Student: The target is a DUF2752 domain-containing protein from Holophagaceae.

Target sequence: MQACPSCGGSHVVAVAEHYAAQVRIPESDPEALAALAPPLRRSIFHGTASITLFFLAFLSPGFVPPQRAYPVLATFLALGAVTFLTWIRARRTDRAAMAAYQGRRMCEDCRWEG

Starting binder: QEHEQEQENAEIIAEIIAEIIALLIELSEVQSRTPPGDEEGDERIKEIMRRIADLPIELATRAYPDGSALPLAEKNAEAFELILALN

Backbone model:
């Protein structure tokens, strides 16, 4: 049992557990609850965009006039590659942010956060 | 008649691409305000991704009417489920 170093209370819990319980309570203060929310996931957009752009590149000879096919293909491939590399970085950043969040502790009695 | 059909098909393809782009923009906006574990926001993200996965199938059919692009369009749709699982 860990006591709060600020107030001596016995309700030191993980921020993640406190948030999960409080988000189910309709009376909760939404601004205070937002301060304890898990980090956002940015990688879903970049992964989705990358897959879509590569697929558009593959299809582009079927809907682009032949004299413009190479520049359009190259553009979709370049954007797909950029978003793919951004997706890799975003996945690493999201995982690191979540790991840090899982280590956050707080006191339910006095709002101390360690 | 053939020219008019080709013009109409090109306009439909452009509309599909525009809708895909609009859905990607919406996905970015929803993602930017949805923490993990927010069930309503997570379901909206999944709904957007399912719609983005469906449009490429129609696009593949119109770009390659012989059906040659449909197997890849189906793989593209499966890849979106993998993105959800990995993130």
């Amino acid at each position: 049992m860990q006591a709060c170093p600020s107030c001596g209370g016995s309700h030191v819990v993980a921020v993640a557990e406190h948030y999960a319980a409080q988000v189910r309570i309709p009376e909760s203060d939404p601004e205070a609850l937002a301060a304890l929310a898990p980090p956002l996931r940015r990688s879903i957009f970049h992964g989705t965009a990358s897959i879509t752009l590569f697929f558009l590149a593959f299809l582009s000879p079927g809907f682009v006039p032949p004299q413009r096919a190479y520049p359009v293909l190259a553009t979709f491939l370049a954007l797909g590659a950029v978003t793919f590399l951004t997706w890799i970085r975003a996945r690493r950043t999201d995982r690191a942010a979540m790991a840090a969040y899982q280590g956050r502790r707080m006191c339910e009695d006095c709002r101390w956060e360690g | 008649q053939e020219h008019e059909q080709e013009q109409e098909n090109a306009e439909i393809i452009a509309e599909i691409i525009a809708e895909i782009i609009a859905l990607l923009i919406e996905l970015s906006e929803v993602q930017s305000r949805t923490p993990p574990g927010d069930e309503e926001g997570d379901e909206r993200i999944k709904e957007i991704m399912r719609r983005i996965a469906d449009l490429p199938i129609e696009l593949a059919t119109r770009a390659y009417p012989d059906g040659s692009a449909l197997p890849l369009a189906e793989k593209n749709a499966e890849a979106f489920e993998l993105i959800l699982a990995l993130n």

Tutor: Every structure and outcome here is predicted from a modelled interface, not measured.

Student: What happens when the binder's first helix has leucine 24 changed to glutamate?

Tutor: The mutant comes out about level with the parent, meaning the best design so far. Leu24 rests against target Thr48 and Ala49. Glu24 stays against Thr48 and hydrogen bonds to it and to Thr52, which may compensate for the lost nonpolar contact. Only edits that come out ahead are carried forward, so the starting design remains the parent.

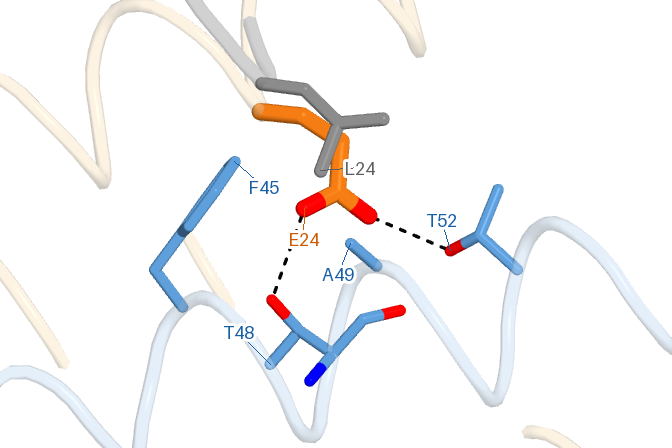
Leucine 24 to glutamate, with the old side chain gray, the new one orange, and target Phe45, Thr48, Ala49 and Thr52 blue. Dashes in these pictures mark polar contacts in a single prediction; the text counts only contacts that most of the models share.

Student: What about isoleucine 20 to arginine together with leucine 27 to glutamate?

Tutor: The modelled interface deteriorates sharply. Binder position 20 only grazes the target either way, but Leu27 lies against target Phe45 and Thr48, and Glu27 finds no lasting partner. Losing that hydrophobic contact is a plausible cause, although the arginine may contribute.

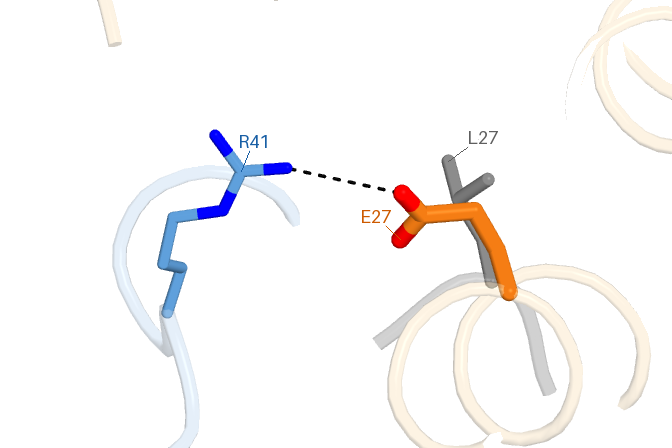
Leucine 27 to glutamate, with target Arg41 and the parent laid onto the mutant's pose.

Student: And tyrosine 64 to phenylalanine, in the loop after the binder's second helix?

Tutor: It comes out behind in the prediction. Tyr64 hydrogen bonds to the backbone of target Leu59 and Gly62. Phenylalanine still touches both residues, but it lacks the hydroxyl and those bonds disappear. Nearby binder Leu59, Ala60 and Ala63 also lose contacts, suggesting that the hydroxyl helps seat this whole region.

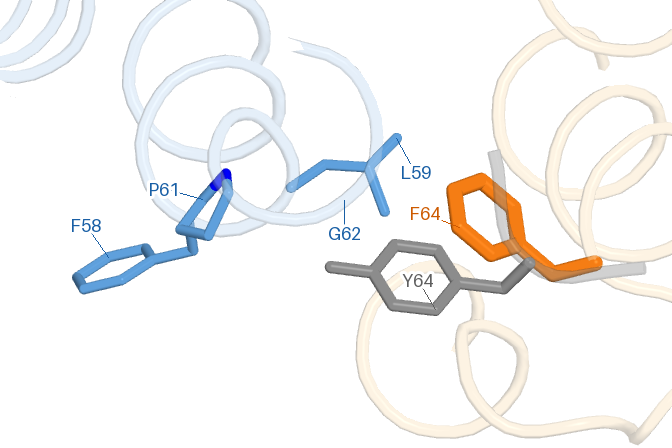
Tyrosine 64 to phenylalanine, beside target Phe58, Leu59, Pro61 and Gly62.

Student: How does glutamine 31 to alanine fare, in the first helix?

Tutor: The prediction hardly moves. Gln31 lies against target Arg41, Arg42 and Phe45 and hydrogen bonds to their backbone, whereas Ala31 merely brushes target Leu40. The glutamine's bonds apparently bring little net benefit, perhaps because polar groups must give up water to form them.

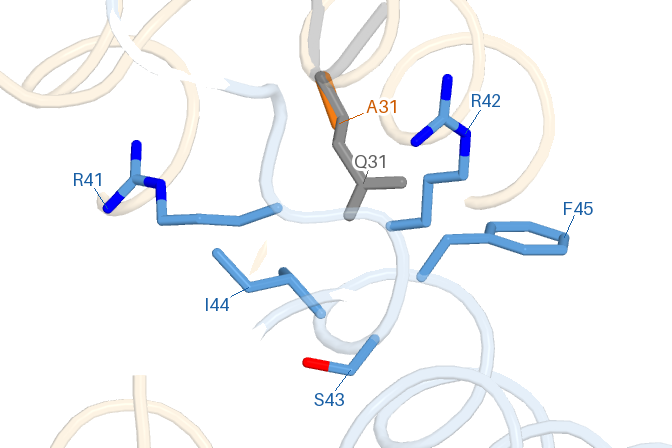
Glutamine 31 to alanine, beside the target stretch from Arg41 to Phe45.

Student: In the third helix, what does asparagine 76 to isoleucine do?

Tutor: It leaves the modelled interface about as good as before. Either side chain leans on target Phe55. Binder Ile17 and Ile20 gain contacts while Leu24, Leu59 and Ala60 lose some, so the changes may cancel.

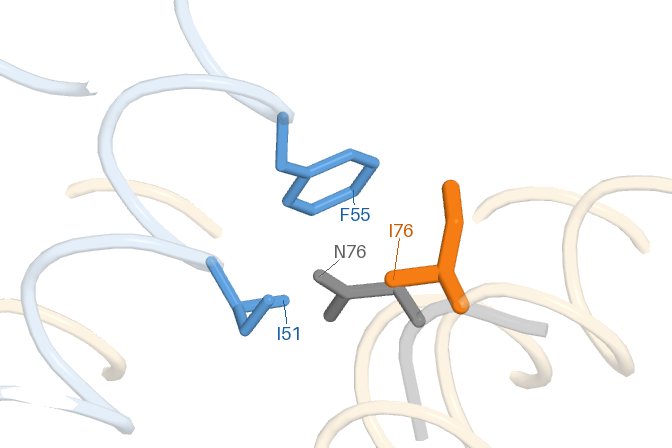
Asparagine 76 to isoleucine, with target Ile51 and Phe55.

Student: What about asparagine 87 to phenylalanine, at the binder's C-terminus?

Tutor: This mutant falls far behind in the prediction. Asn87 hydrogen bonds to target Ser43 and, through its own backbone, to Arg41, while touching Ile44. The mutant cannot be placed reliably on the target, so its contacts are unknown. A bulky ring probably suits this polar site poorly.

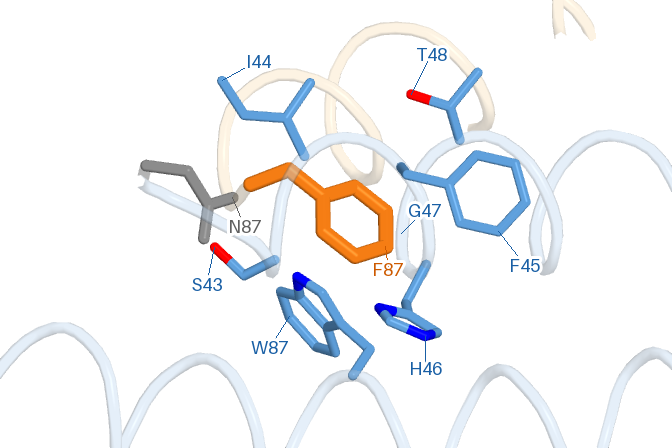
Asparagine 87 to phenylalanine, laid onto the parent's pose, with target Ser43 through Thr48 and Trp87.

Student: Suppose the edits are leucine 24 to serine and leucine 59 to aspartate?

Tutor: The modelled interface deteriorates badly, and no trustworthy arrangement emerges. In the parent, binder Leu24 meets target Thr48 and Ala49, and binder Leu59, in the second helix, meets the target's own Leu59 and Phe63. Serine covers less surface, and aspartate would bring a charge to an oily patch. Either or both could be responsible.

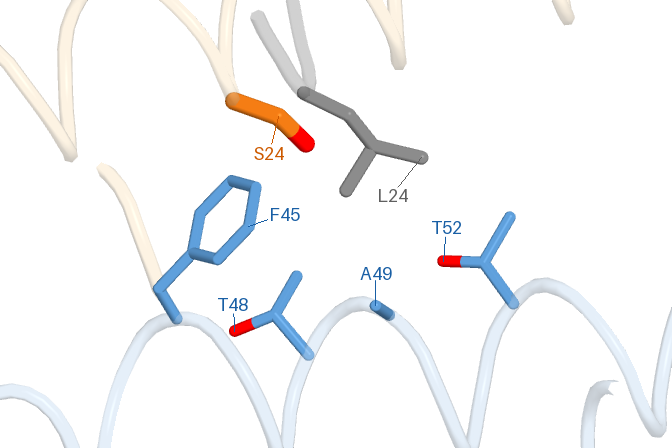
Leucine 24 to serine, with target Phe45, Thr48, Ala49 and Thr52.

Student: And glutamine 31 to tyrosine with asparagine 87 to leucine?

Tutor: That pair comes out far behind, with no dependable predicted placement. Both original residues hydrogen bond to the target stretch from Arg41 to Phe45. The earlier replacement of binder Asn87 makes its loss the likelier cause, but the tyrosine cannot be cleared.

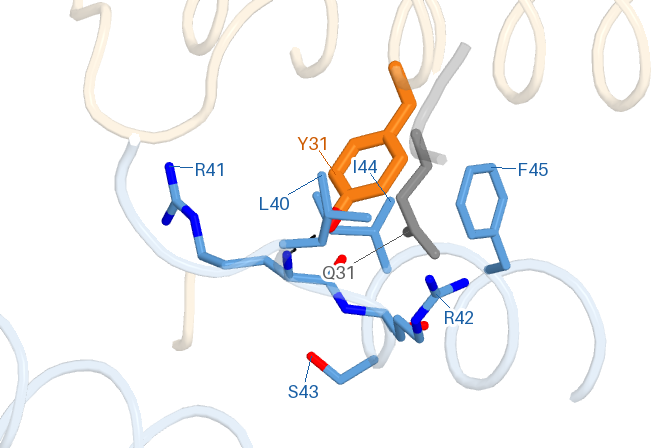
Glutamine 31 to tyrosine, alongside target Leu40 through Phe45.

Student: What comes of glutamine 31 to phenylalanine plus phenylalanine 80 to glutamine?

Tutor: The prediction is roughly a tie. Phe31 trades the glutamine's hydrogen bonds for nonpolar contact with target Ile44 and Phe45. In the third helix, Gln80 keeps the old ring's contacts with target Thr48 and Ile51 and adds a hydrogen bond to Thr52. So an aromatic ring can fit at binder position 31, at least in this pairing.

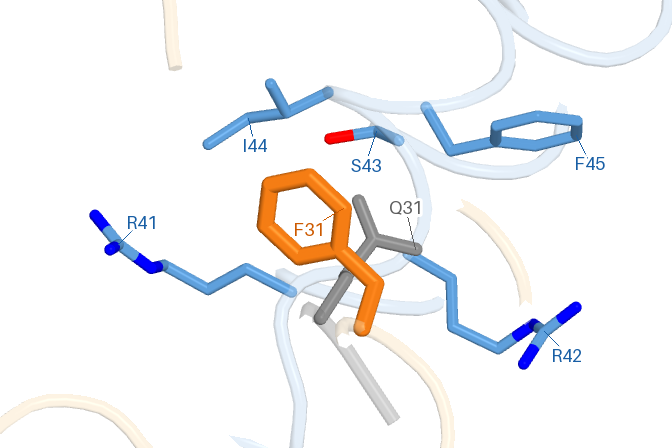
Glutamine 31 to phenylalanine, near target Arg41 through Phe45.

Student: How about alanine 63 to lysine and phenylalanine 80 to methionine?

Tutor: The modelled interface holds about steady. Lys63, at the end of the second helix, still touches target Gly62 and Phe63 and adds a hydrogen bond to the Gly62 backbone. However, binder Tyr64 loses its bond to target Leu59, possibly offsetting the gain. Met80 covers target Thr48 and Ile51, as phenylalanine does.

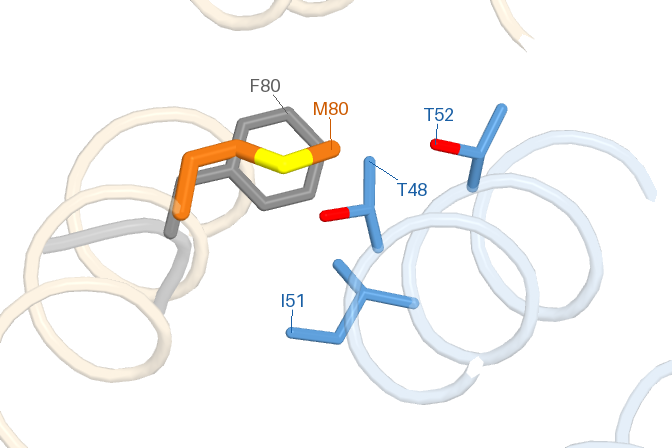
Phenylalanine 80 to methionine, with target Thr48, Ile51 and Thr52.

Student: What do serine 32 to isoleucine and leucine 59 to valine do?

Tutor: They make little difference to the prediction. Binder position 32, in the first helix, only skims target Leu40 as serine, and Leu40 and Arg42 as isoleucine. Binder Val59 retains the contacts with target Leu59 and Phe63, so a smaller hydrophobic side chain seems sufficient there.

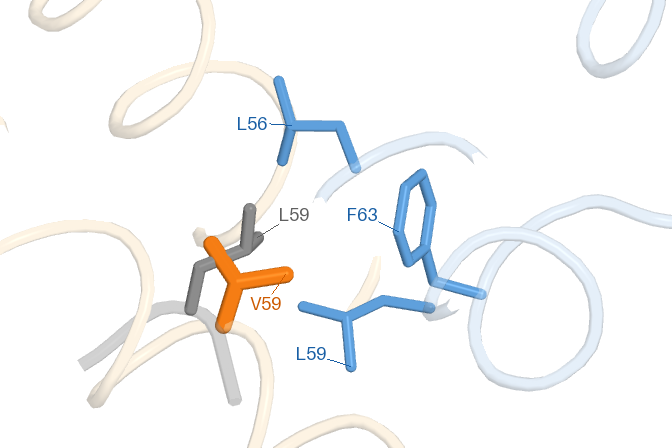
Binder leucine 59 to valine, with target Leu56, Leu59 and Phe63.

Student: What if tyrosine 64 to phenylalanine comes with alanine 69 to valine?

Tutor: The mutant comes out behind in the prediction. Ala69, in the third helix, scarcely reaches target Leu59, while Val69 settles against both it and Phe55. Yet binder Phe64 again lacks the hydrogen bonds to the target backbone, and the added packing apparently cannot replace them.

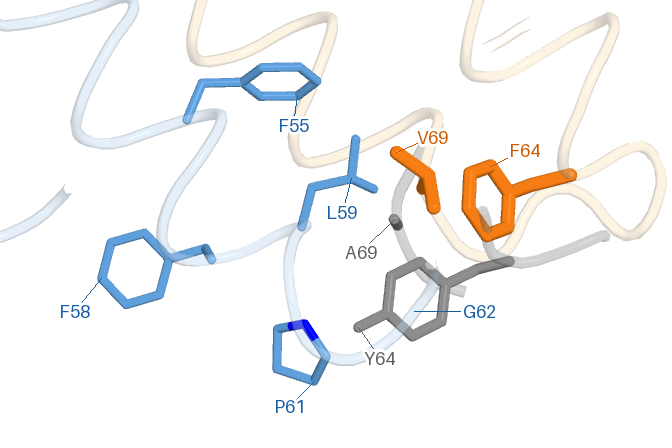
Tyrosine 64 to phenylalanine and alanine 69 to valine, with target Phe55, Phe58, Leu59, Pro61 and Gly62.

Student: And leucine 27 to methionine with serine 28 to asparagine?

Tutor: Mutant and parent are about even in the prediction. Met27 keeps target Thr48 and exchanges Phe45 for Ile44, while Asn28 touches target Phe45 just as serine does. Unlike the earlier glutamate, methionine keeps position 27 hydrophobic, which may be why it is tolerated.

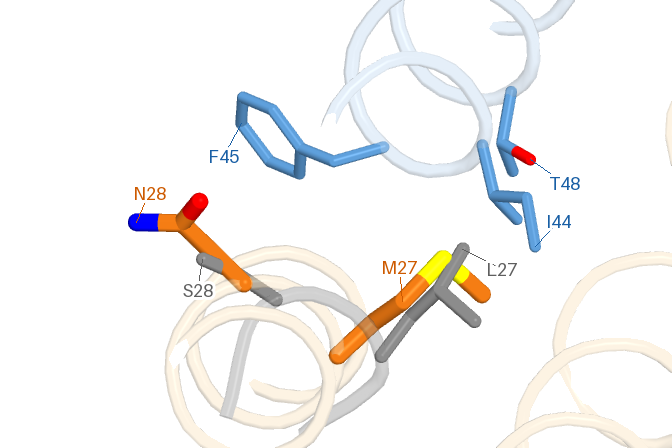
Leucine 27 to methionine and serine 28 to asparagine, with target Ile44, Phe45 and Thr48.

Student: In the second helix, what about proline 56 to phenylalanine and alanine 63 to valine?

Tutor: The modelled interface improves, and this mutant becomes the parent. Pro56 touches target Phe55, and Phe56 extends that contact to Thr52. Val63 keeps alanine's contacts with target Gly62 and Phe63 and also reaches Leu59. Larger nonpolar side chains plausibly cover this largely hydrophobic surface better, and removing a proline may steady the helix. Neither edit appears alone, so the credit stays with the pair.

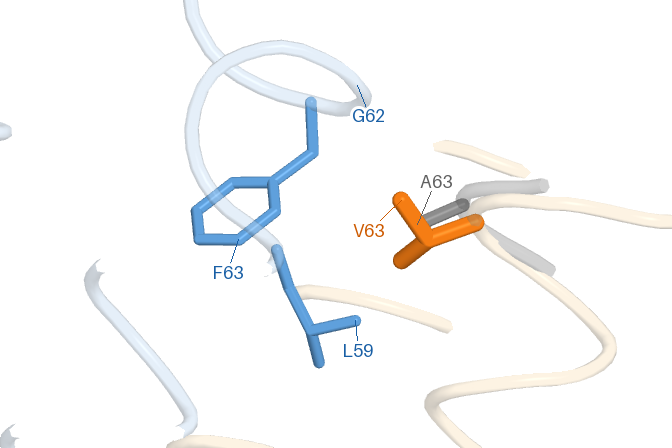
Alanine 63 to valine, with target Leu59, Gly62 and Phe63.

Student: On that parent, how does glutamine 31 to valine fare?

Tutor: It comes out ahead in the prediction, so Val31 joins Phe56 and Val63 in the new parent. Here Gln31 hydrogen bonds to the backbone of target Arg41, Arg42, Ile44 and Phe45. Valine gives all that up and simply rests on target Ile44. A compact hydrophobic group may fit well without the cost of burying an amide. Touching Ile44 may not suffice, since Phe31 does so in a tied mutant, though that one has another parent and a second edit.

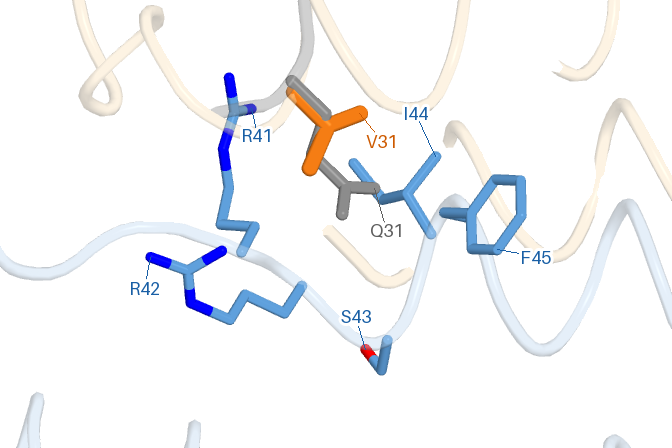
Glutamine 31 to valine, beside target Arg41 through Phe45.

Student: What does phenylalanine 80 to leucine change?

Tutor: Very little in the prediction, so the parent keeps Phe80. Leucine meets the same target residues, Thr48 and Ile51. Together with the methionine and glutamine mutants, this suggests that the position does not need an aromatic ring.

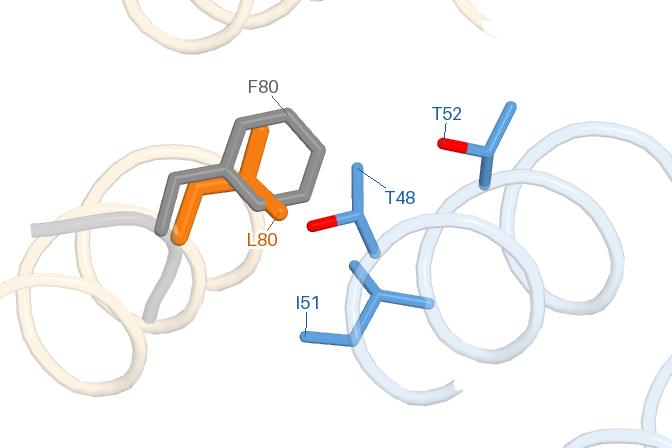
Phenylalanine 80 to leucine, with target Thr48, Ile51 and Thr52.

Student: How about proline 35 to isoleucine plus isoleucine 52 to tyrosine?

Tutor: The modelled interface deteriorates. In the binder's first loop, Ile35 touches target Ala37 and Pro38, as proline does. In the second helix, Tyr52 turns glancing contacts with target Thr48 and Thr52 into firm ones and hydrogen bonds to Thr52. Those changes don't explain the result. Elsewhere, binder Leu24 loses target Thr52 and binder Asn87 loses its bond to target Arg41, so crowding or a looser loop may be involved.

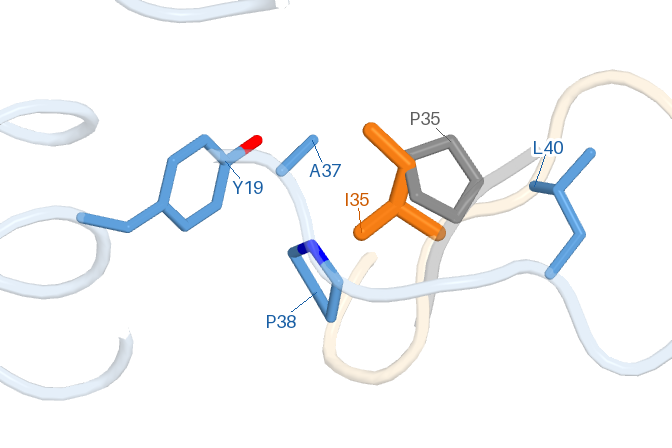
Proline 35 to isoleucine, with target Tyr19, Ala37, Pro38 and Leu40.

Student: And isoleucine 13 to valine with isoleucine 83 to glutamate?

Tutor: The mutant stays about level in the prediction. Val13, in the first helix, still reaches target Phe63. Ile83, in the third, lies against target Ile44, Gly47 and Trp87, whereas Glu83 only brushes Ser43, Ile44 and Trp87. The contacts leave it unclear why that loss costs so little.

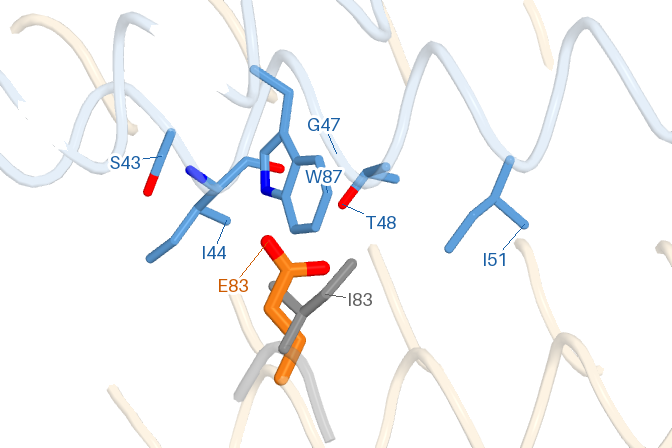
Isoleucine 83 to glutamate, with target Ser43, Ile44, Gly47, Thr48, Ile51 and Trp87.

Student: What happens with serine 32 to methionine?

Tutor: The prediction is essentially unchanged, and the parent stays. Methionine makes real contact with target Leu40 and Arg42, which serine hardly reaches. Restraining such a flexible side chain may cost about as much as the contact provides.

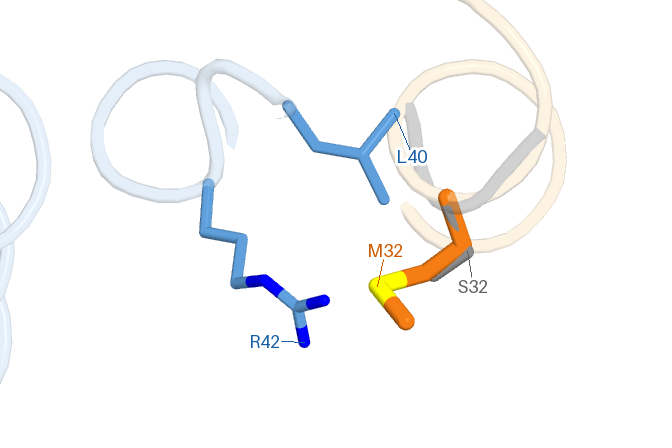
Serine 32 to methionine, with target Leu40 and Arg42.

Student: Which design is best overall?

Tutor: The one carrying proline 56 to phenylalanine, alanine 63 to valine and glutamine 31 to valine. It comes out far ahead of the start in the prediction, and its interface is modelled with confidence.

Its sequence: QEHEQEQENAEIIAEIIAEIIALLIELSEVVSRTPPGDEEGDERIKEIMRRIADLFIELATRVYPDGSALPLAEKNAEAFELILALN

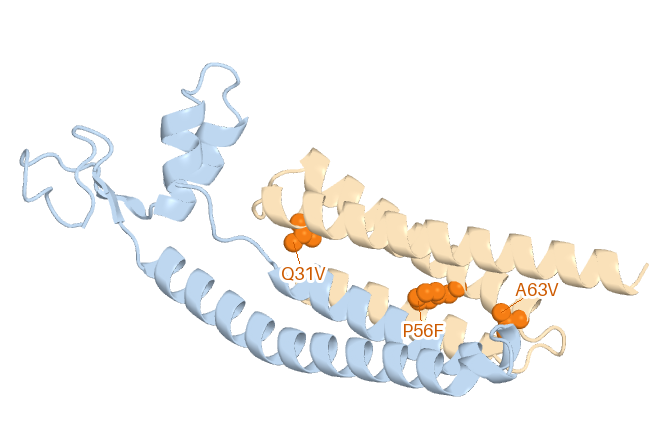
The final complex, with the target pale blue, the binder pale orange and the side chains that differ from the start as orange spheres.

Student: So what does this target want from a binder?

Tutor: The predictions favor nonpolar coverage of the target's helical surface from Ile44 to Phe63. At one end, that means a compact Val31 against target Ile44 and a hydrophobic residue at binder position 27 against target Thr48. Farther along, it means binder Phe56 and Val63 together, covering target Thr52, Phe55, Gly62 and Phe63, with leucine or valine at binder position 59.

They also favor a polar anchor at each end: binder Tyr64, bonding to the backbone of target Leu59 and Gly62, and binder Asn87, bonding to target Arg41 and Ser43. Binder positions 32, 76 and 80 are more permissive, and position 24 accepts glutamate beside the target's threonines.

The predictions argue against removing the Tyr64 hydroxyl or putting a bulky hydrophobic residue in place of Asn87. Less certainly, because the edits come in pairs, they disfavor acidic residues at binder positions 27 and 59, and Ile35 combined with Tyr52. Extra contacts alone often bring no predicted gain, so the favored design adds well-fitting nonpolar side chains while leaving both polar anchors intact.